# Redesigning a nanobody against a Marinospirillum SCP-2 protein

The target, an SCP-2 sterol transfer family protein from Marinospirillum: MLKLRFLLWMLGRLLKGAWRKDEAFRQKLEQQPLRFVIKTSDQRLGRSYSLQPNGIQSTSGDLDQADMKLVFNTPTEAWQTLTSKDKNAFMRAIQEGAVKVEGDYKQLFHLQGLMKHLKV

The starting nanobody, numbered sequentially along the chain: EVQLVESGGGLVQPGGSLRLSCAASGVTSDNGFMGWFRQAPGKGREFVATHGRSGSESRTNYADSVKGRFTISRDNAGNSVYLQMNSLRAEDTAVYYCLFNEPDSSSPFGTDTYWGQGTQVTVSS

Structure prediction before any mutation:
């Protein structure tokens, strides 16, 4: 639980870093902004992200105005998927039902393209 | 460079069937997912079906609007994906796009997504 909460917070920081440092990232957001949520199905943990041309915001909780939500069955599955070194782990989790996509699947692929810009 | 070519679209009456095919070329890895999306006039592109492969295992996922009517399959080489569409309805009328999604080899995060040119499916009496 605590580890996952920190990971979701850190994702917000990485996105803000990309927005600040990477012009291609900003250009993708000018073409298509993105609001998304990562949460657990028991609703004990969630974080909302707003990726706009003018900035990045993240807040704890599940905001209903998201374009897409990633709903993990459990915090353990969320941690394992999001920290996996297997780059296919996320799509495999979708197919195995460990995570469900609510909303527009096109936005999932948009998010995955944006994730190429994150640096550790 | 990955290229995707769809085929098998056409005009069909309600209740009819079509089989779409998508051939991928330029693929250097079988670590990816293939699937189908569709776009009706004046609307956004919506999910239809995906097929992921891991070793000898495969998994499929379908939009609720097509479950029980459409079946996705993938050949043994993994370079082609098929969509069997049965019990077609007028609301299935759209341009159908093949998708290939794979990990980006030059980045520790994210994936590359490739789309085909689309094939028209028209369901009309």
């Amino acid at each position: 639980m605590l580890k996952l909460r920190f990971l979701l917070w850190m994702l917000g920081r990485l996105l803000k870093g990309a927005w600040r440092k990477d012009e291609a990232f900003r250009q993708k957001l000018e073409q298509q902004p993105l609001r998304f949520v990562i949460k657990t199905s028991d609703q004990r943990l969630g974080r909302s992200y707003s990726l706009q041309p003018n900035g990045i915001q993240s807040t704890s909780g599940d905001l209903d105005q998201a374009d897409m939500k990633l709903v993990f069955n459990t915090p353990t599955e969320a941690w394992q998927t999001l920290t996996s070194k297997d780059k296919n782990a996320f799509m495999r989790a979708i197919q195995e039902g460990a995570v469900k996509v609510e909303g527009d699947y096109k936005q999932l692929f948009h998010l995955q393209g944006l994730m190429k810009h994150l640096k550790v | 460079e990955v290229q995707l070519v769809e085929s098998g679209g056409g005009l069909v009456q309600p209740g009819g069937s079509l089989r779409l095919s998508c051939a991928a070329s330029g693929v250097t890895s079988d670590n990816g997912f293939m699937g189908w999306f569709r776009q009706a006039p004046g609307k956004g592109r919506e999910f239809v079906a995906t097929h992921g492969r891991s070793g000898s295992e495969s998994r499929t996922n379908y939009a609720d609007s097509v479950k029980g009517r459409f079946t996705i399959s993938r050949d043994n080489a993994g370079n082609s994906v098929y969509l069997q569409m049965n019990s077609l309805r007028a609301e299935d009328t759209a341009v159908y796009y093949c998708l290939f999604n794979e990990p980006d080899s030059s980045s520790p995060f994210g994936t590359d997504t490739y789309w085909g040119q689309g094939t028209q499916v028209t369901v009309s009496s």

Every structure and outcome here is a computed prediction, with nothing measured at the bench.

## Step 1: H51->N, S105->W, D112->W

How do these substitutions affect binding? They are predicted to impair it, so the starting design remains the parent sequence.

In CDR3, D112 forms a salt bridge with target K116, while S105 only grazes target K87. H51, in CDR2, has no steady contact. The variant cannot be placed reliably, but tryptophan cannot supply D112's negative charge, which may be part of the cost.

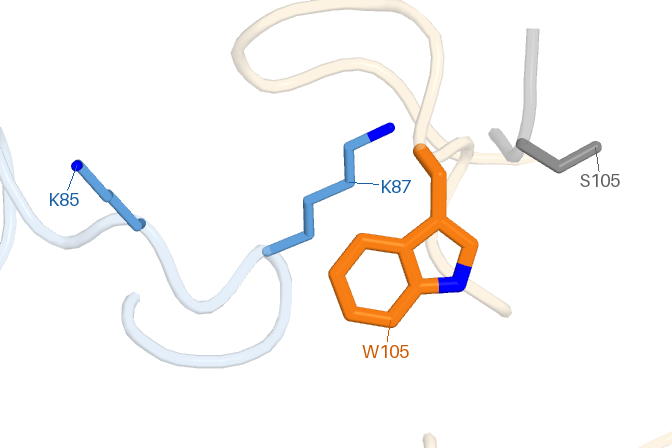
S105->W overlaid on the parent pose near target K85 and K87, with the old side chain gray, the new one orange and target residues blue. Dashes in these pictures mark polar contacts in a single prediction; only those that persist from model to model count as bonds in the text.

## Step 2: S107->R, D112->Y

Is this a better, worse or equivalent binder? A far worse one, by prediction.

In CDR3, S107 hydrogen-bonds with target K87 and K116. The variant has no dependable pose. Adding a positive arginine beside these lysines while removing D112's salt bridge plausibly makes the local charges unfavorable.

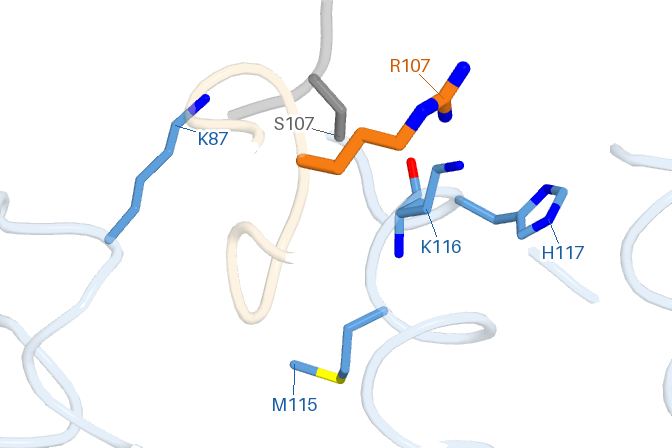
S107->R overlaid on the parent pose near target K87, M115, K116 and H117.

## Step 3: F33->W, L99->Y, P103->N

Do these leave binding better or worse than the parent sequence? Worse, in the model.

F33, in CDR1, rests against target N88, M91 and Q95. In CDR3, L99 meets target F109 and P103 meets target K87. Larger aromatics might crowd the interface, and losing proline might loosen the loop, but the variant's placement is too uncertain to tell.

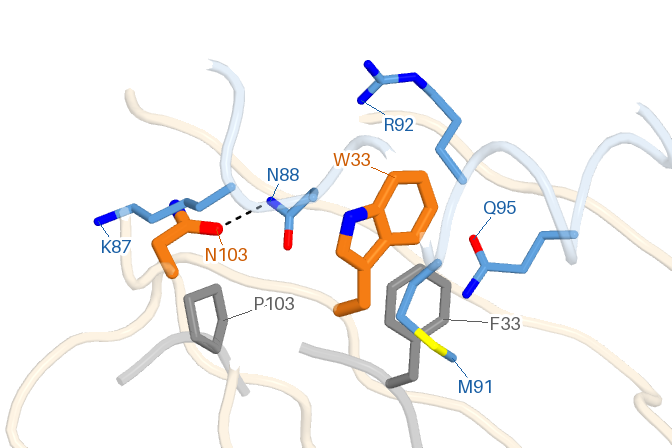
F33->W and P103->N with target K87, N88, M91, R92 and Q95.

## Step 4: P108->W, T111->S

What happens to binding with this CDR3 pair? Predicted binding improves, and the variant becomes the parent sequence.

P108 only brushes target K87 and L118, whereas tryptophan reaches target L7, L11 and M115, nonpolar helical residues suited to a broad ring. S111 keeps threonine's backbone hydrogen bond and packing with target Q112, though another hydrogen bond to it drops out. Elsewhere, binder S105 settles against target K87 and binder N101 leaves target F109. The added hydrophobic burial is the likeliest benefit, although the substitutions are not tested apart.

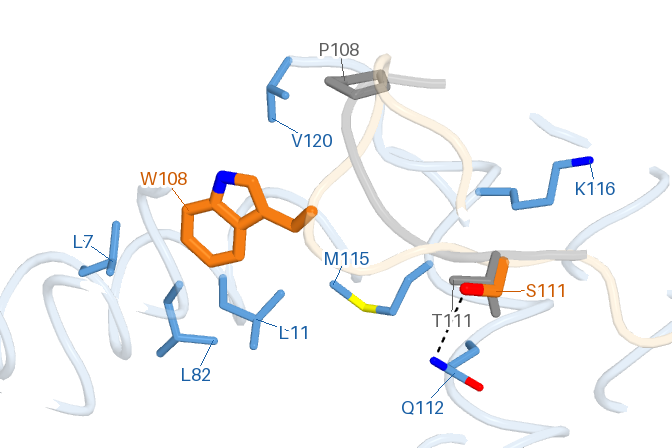
P108->W and T111->S, with the old binder overlaid on the new pose, near target L7, L11, Q112 and M115.

## Step 5: F109->I, T113->I

Do these isoleucines make a better, worse or equivalent binder? The prediction is far worse.

Both sit in CDR3. Binder F109 nestles among target L82, F90 and M115, and binder T113 leans on the target's own F109. No reliable pose emerges. Isoleucine is hydrophobic too, but being shorter and branched, it may not fill the ring's space.

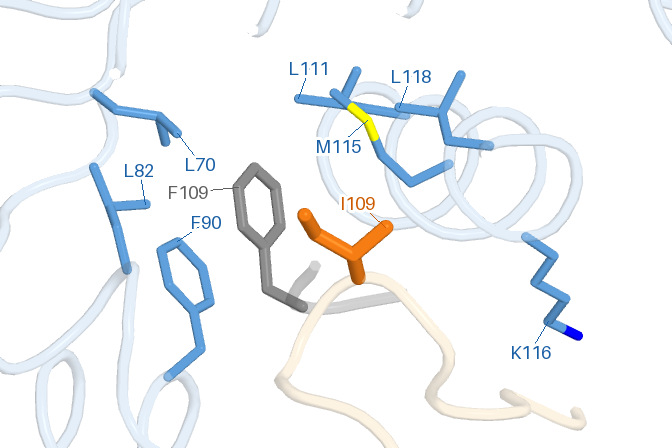
F109->I among target L70, L82, F90, L111 and M115.

## Step 6: F33->L, T50->R

Is binding better or worse with these two? It is expected to be worse.

Binder F33 contacts target M91 and Q95, while leucine keeps only M91. In CDR2, T50 hardly reaches target Q95, whereas arginine lies against it and hydrogen-bonds to target Y105. The design loses ground despite those additions, which the contacts alone do not explain.

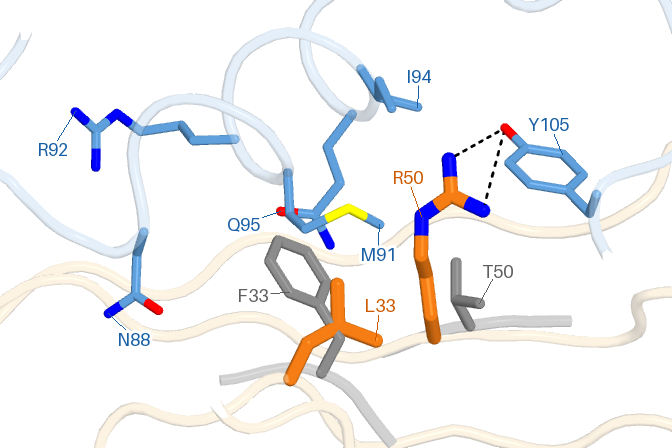
F33->L and T50->R with target M91, Q95 and Y105.

## Step 7: L99->D, W108->F, F109->Y

What do these CDR3 substitutions do to binding? The model has it severely impaired.

All three alter hydrophobic contacts, and the variant finds no settled position. Aspartate puts a charge beside target F109, phenylalanine offers target L7 and L11 a smaller ring, and tyrosine brings a hydroxyl toward target L82 and F90. Any of these could be costly.

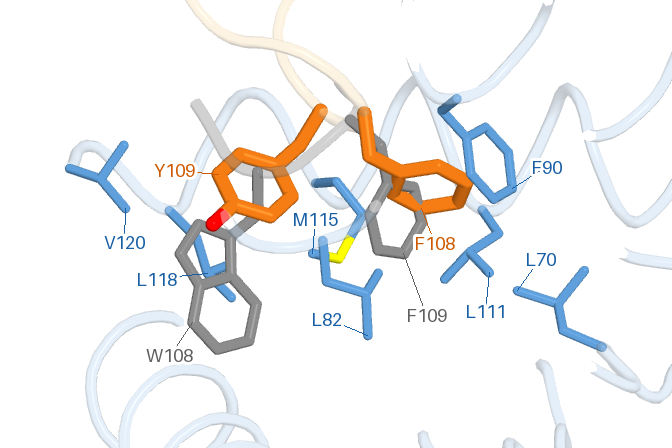
W108->F and F109->Y overlaid on the parent pose near target L82, F90, M115 and L118.

## Step 8: F33->L, S106->Y

Better, worse or equivalent with this pair? The computed result is a worse binder.

Leucine at 33 again keeps target M91 but loses target Q95. In CDR3, S106's hydrogen bond to target K119 gives way to a tyrosine that merely skims target K119 and V120. Binder R59 also loses its backbone hydrogen bond with target Q95. These uncompensated losses probably add up.

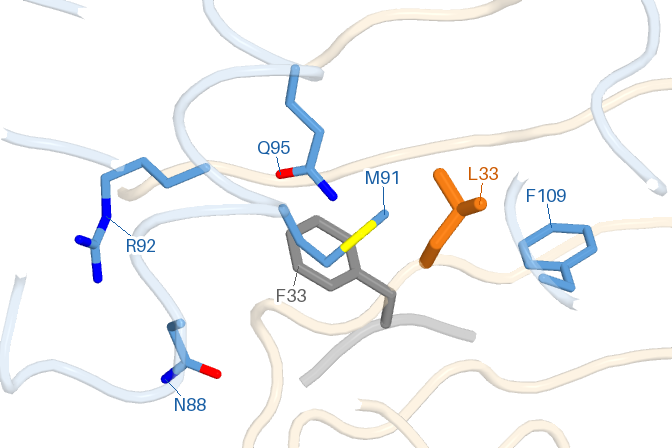
F33->L near target N88, M91 and Q95.

## Step 9: P103->I, W108->F, G110->A

Do these leave binding better or worse? Far worse, the model predicts.

In the parent CDR3, P103 lies against target K87 and N88, and G110 passes lightly over target Q112, M115 and K116. The variant's pose is unresolved. Besides shrinking the ring at 108, it replaces a proline and a glycine, residues that often set a loop's shape.

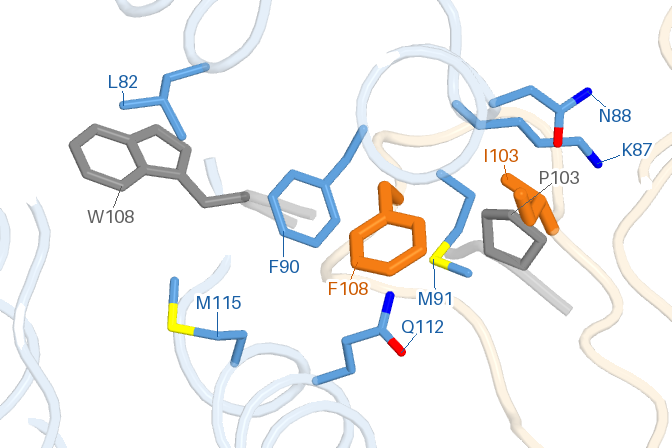
W108->F and P103->I overlaid on the parent pose near target L82, K87, N88 and M115.

## Step 10: F33->L, G110->Y

How does binding respond to these? It is predicted to suffer badly.

The model cannot position this variant with confidence. F33->L retains a pose in steps 6 and 8, so suspicion falls on G110->Y. Glycine's faint contact with the target helix around Q112 and K116 may reflect a close approach with no room for a ring.

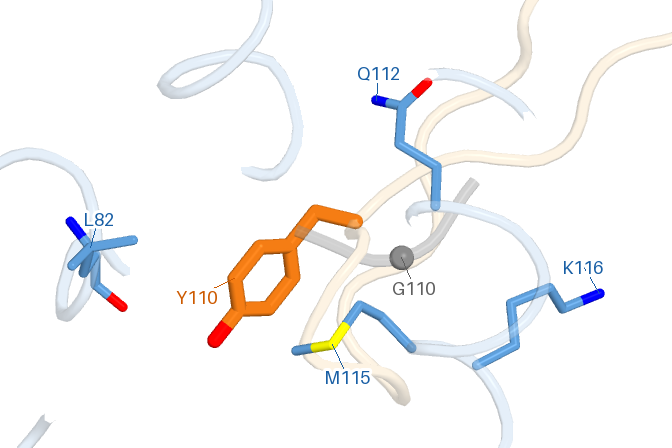
G110->Y overlaid on the parent pose near target L82, Q112, M115 and K116.

## Step 11: G110->L, T113->V

Is the result a better, worse or equivalent binder? Far worse, as modelled.

Again there is no trustworthy pose. Valine is about the size of the threonine that meets target F109, making leucine at 110 the more drastic change. Alanine, tyrosine and leucine there all accompany large losses, suggesting a need for glycine's size or flexibility, though none is tried alone.

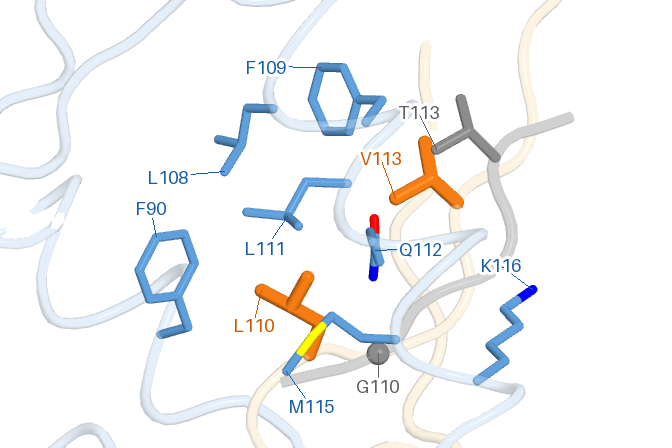
G110->L and T113->V with target F109, Q112, M115 and K116.

## Step 12: D30->S, G32->N, G52->L, S105->D

Do these four leave binding better or worse than the parent sequence? Better, by prediction, and all four carry forward.

In CDR2, G52 scarcely meets target Q95, while leucine packs against target R92. D105 turns serine's packing on target K87 into a salt bridge. Neither new CDR1 residue makes steady contact, but neighboring N31 now engages target K87 and N88. Framework R45 gains a backbone hydrogen bond with target Y105, while binder F33 and P103 lose target Q95 and N88, respectively. The added packing and charge pairing may both help.

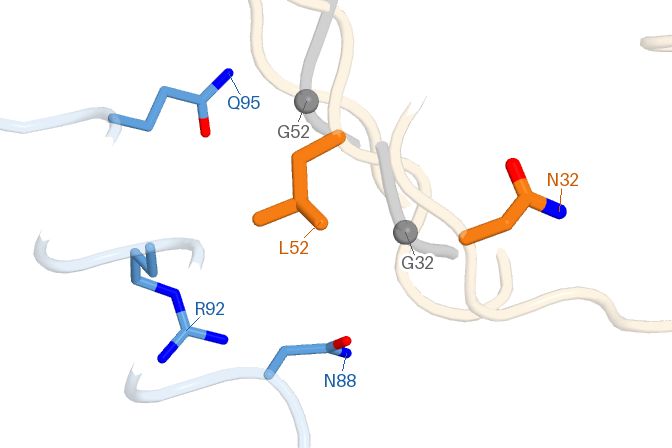
G52->L and G32->N near target N88, R92 and Q95.

## Step 13: N31->V, P103->V, S107->A, S111->T

What is the effect on binding? The model expects it to weaken.

V31 gives up asparagine's contacts with target K87 and N88, and A107 loses serine's packing on target K116. V103 still meets target K87. T111 keeps the backbone pairing with target Q112 but drops a further hydrogen bond that serine makes in this parent. Binder D104 also loses a salt bridge with target K119. Binder N32 picks up target N88, apparently too little to compensate.

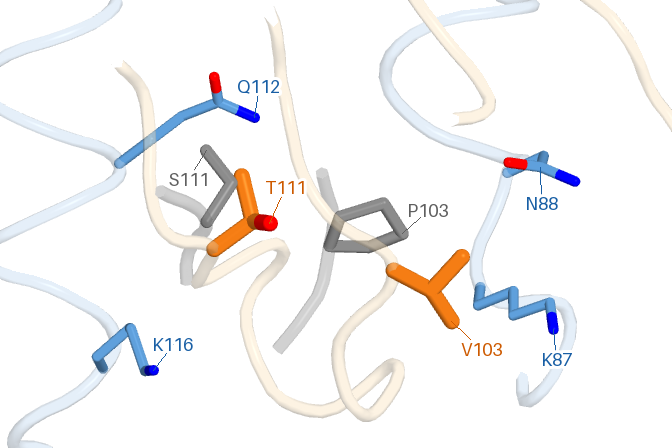
S111->T and P103->V with target K87, N88, Q112 and K116.

## Step 14: N31->D, F33->T, R53->Y

Do these give a better, worse or equivalent binder? A roughly equivalent one in the prediction, so the parent sequence stays.

D31 trades a hydrogen bond with target N88 for a salt bridge with target K87. T33 largely withdraws from target M91, and Y53, replacing a CDR2 arginine with no steady contact, just grazes target N88. Binder R45 and R59 lose backbone hydrogen bonds, while binder S54 and R59 gain packing. Gains and losses seem to cancel, so the ring at 33 is not indispensable here.

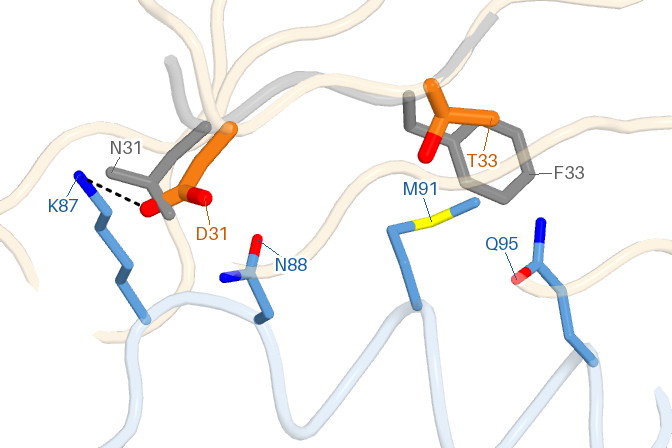
N31->D and F33->T with target K87, N88, M91 and Q95.

## Step 15: L99->T, D105->K, S107->Q

Is binding better or worse with these CDR3 substitutions? Predicted binding is better, and this becomes the parent sequence.

Locally, the contacts do not explain it. T99 mostly lets go of target F109, K105 forfeits the salt bridge with target K87, and Q107 packs on target V120 where serine met target K116. However, the whole pose shifts. Binder F33 gains target Y105 and L108, binder N31 moves its packing from target K87 to N88, and binder R45 loses its earlier backbone bonds. The improvement may come from this reseating against nonpolar surface.

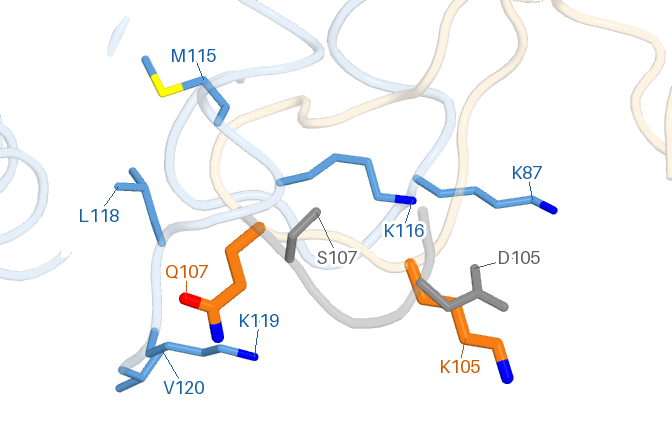
S107->Q and D105->K near target K87, K116 and V120.

## Step 16: F33->M, S54->F, N101->D, S111->I

How does binding fare with these four? It is computed to be greatly impaired.

Binder F33 now lies among target M91, I94, Y105, L108 and F109, and CDR2's S54 touches target Q95. N101 meets target F109 and hydrogen-bonds to target Q112, while S111 pairs with the backbone of target Q112 and G113. Without a credible pose the cause stays open, but bulk at 111 could disrupt that close pairing, and a charge at 101 may sit poorly beside an aromatic ring.

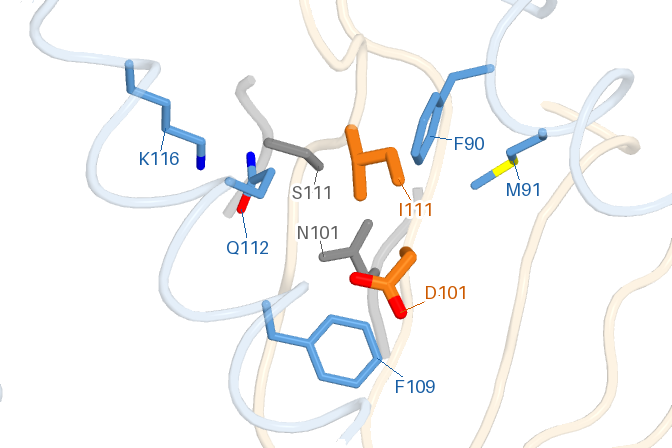
S111->I and N101->D with target F90, M91, F109, Q112 and K116.

## What this target wants

The best design comes from step 15 and combines the substitutions of steps 4, 12 and 15, with lysine superseding aspartate at 105. Its modelled interface is confident, and its predicted binding is far better than the start's.

The final sequence: EVQLVESGGGLVQPGGSLRLSCAASGVTSSNNFMGWFRQAPGKGREFVATHLRSGSESRTNYADSVKGRFTISRDNAGNSVYLQMNSLRAEDTAVYYCTFNEPDKSQWFGSDTYWGQGTQVTVSS

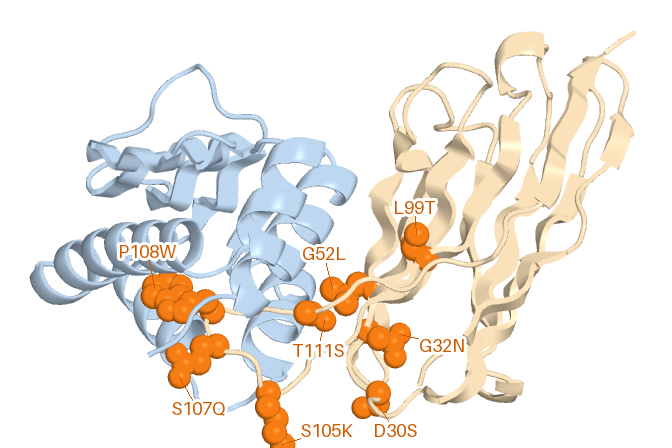
The final complex, with the target pale blue, the binder pale orange and side chains that differ from the start as orange spheres.

The predictions favor large aromatics in CDR3: W108 against target L7, L11, L14, L82, M115 and L118, and binder F109 against target L70, L82, F90, L111 and M115. A second nonpolar patch, around target M91, I94, Y105 and F109, suits binder F33 and L52, supported by framework F37 and F47.

Around these, the predictions favor glycine at binder 110, a small serine at 111 for backbone pairing, N101 hydrogen-bonding to target Q112, and acidic D104 and D112 beside target K116. Binder R59 adds hydrogen bonds to the backbone of target I94 and Q95. Position 105 is more permissive, with either charge appearing in an improved design.

The changes to avoid, inferred from substitutions made in groups, are shrinking the side chains at binder 108 or 109, adding one at 110, and replacing D112 with an aromatic.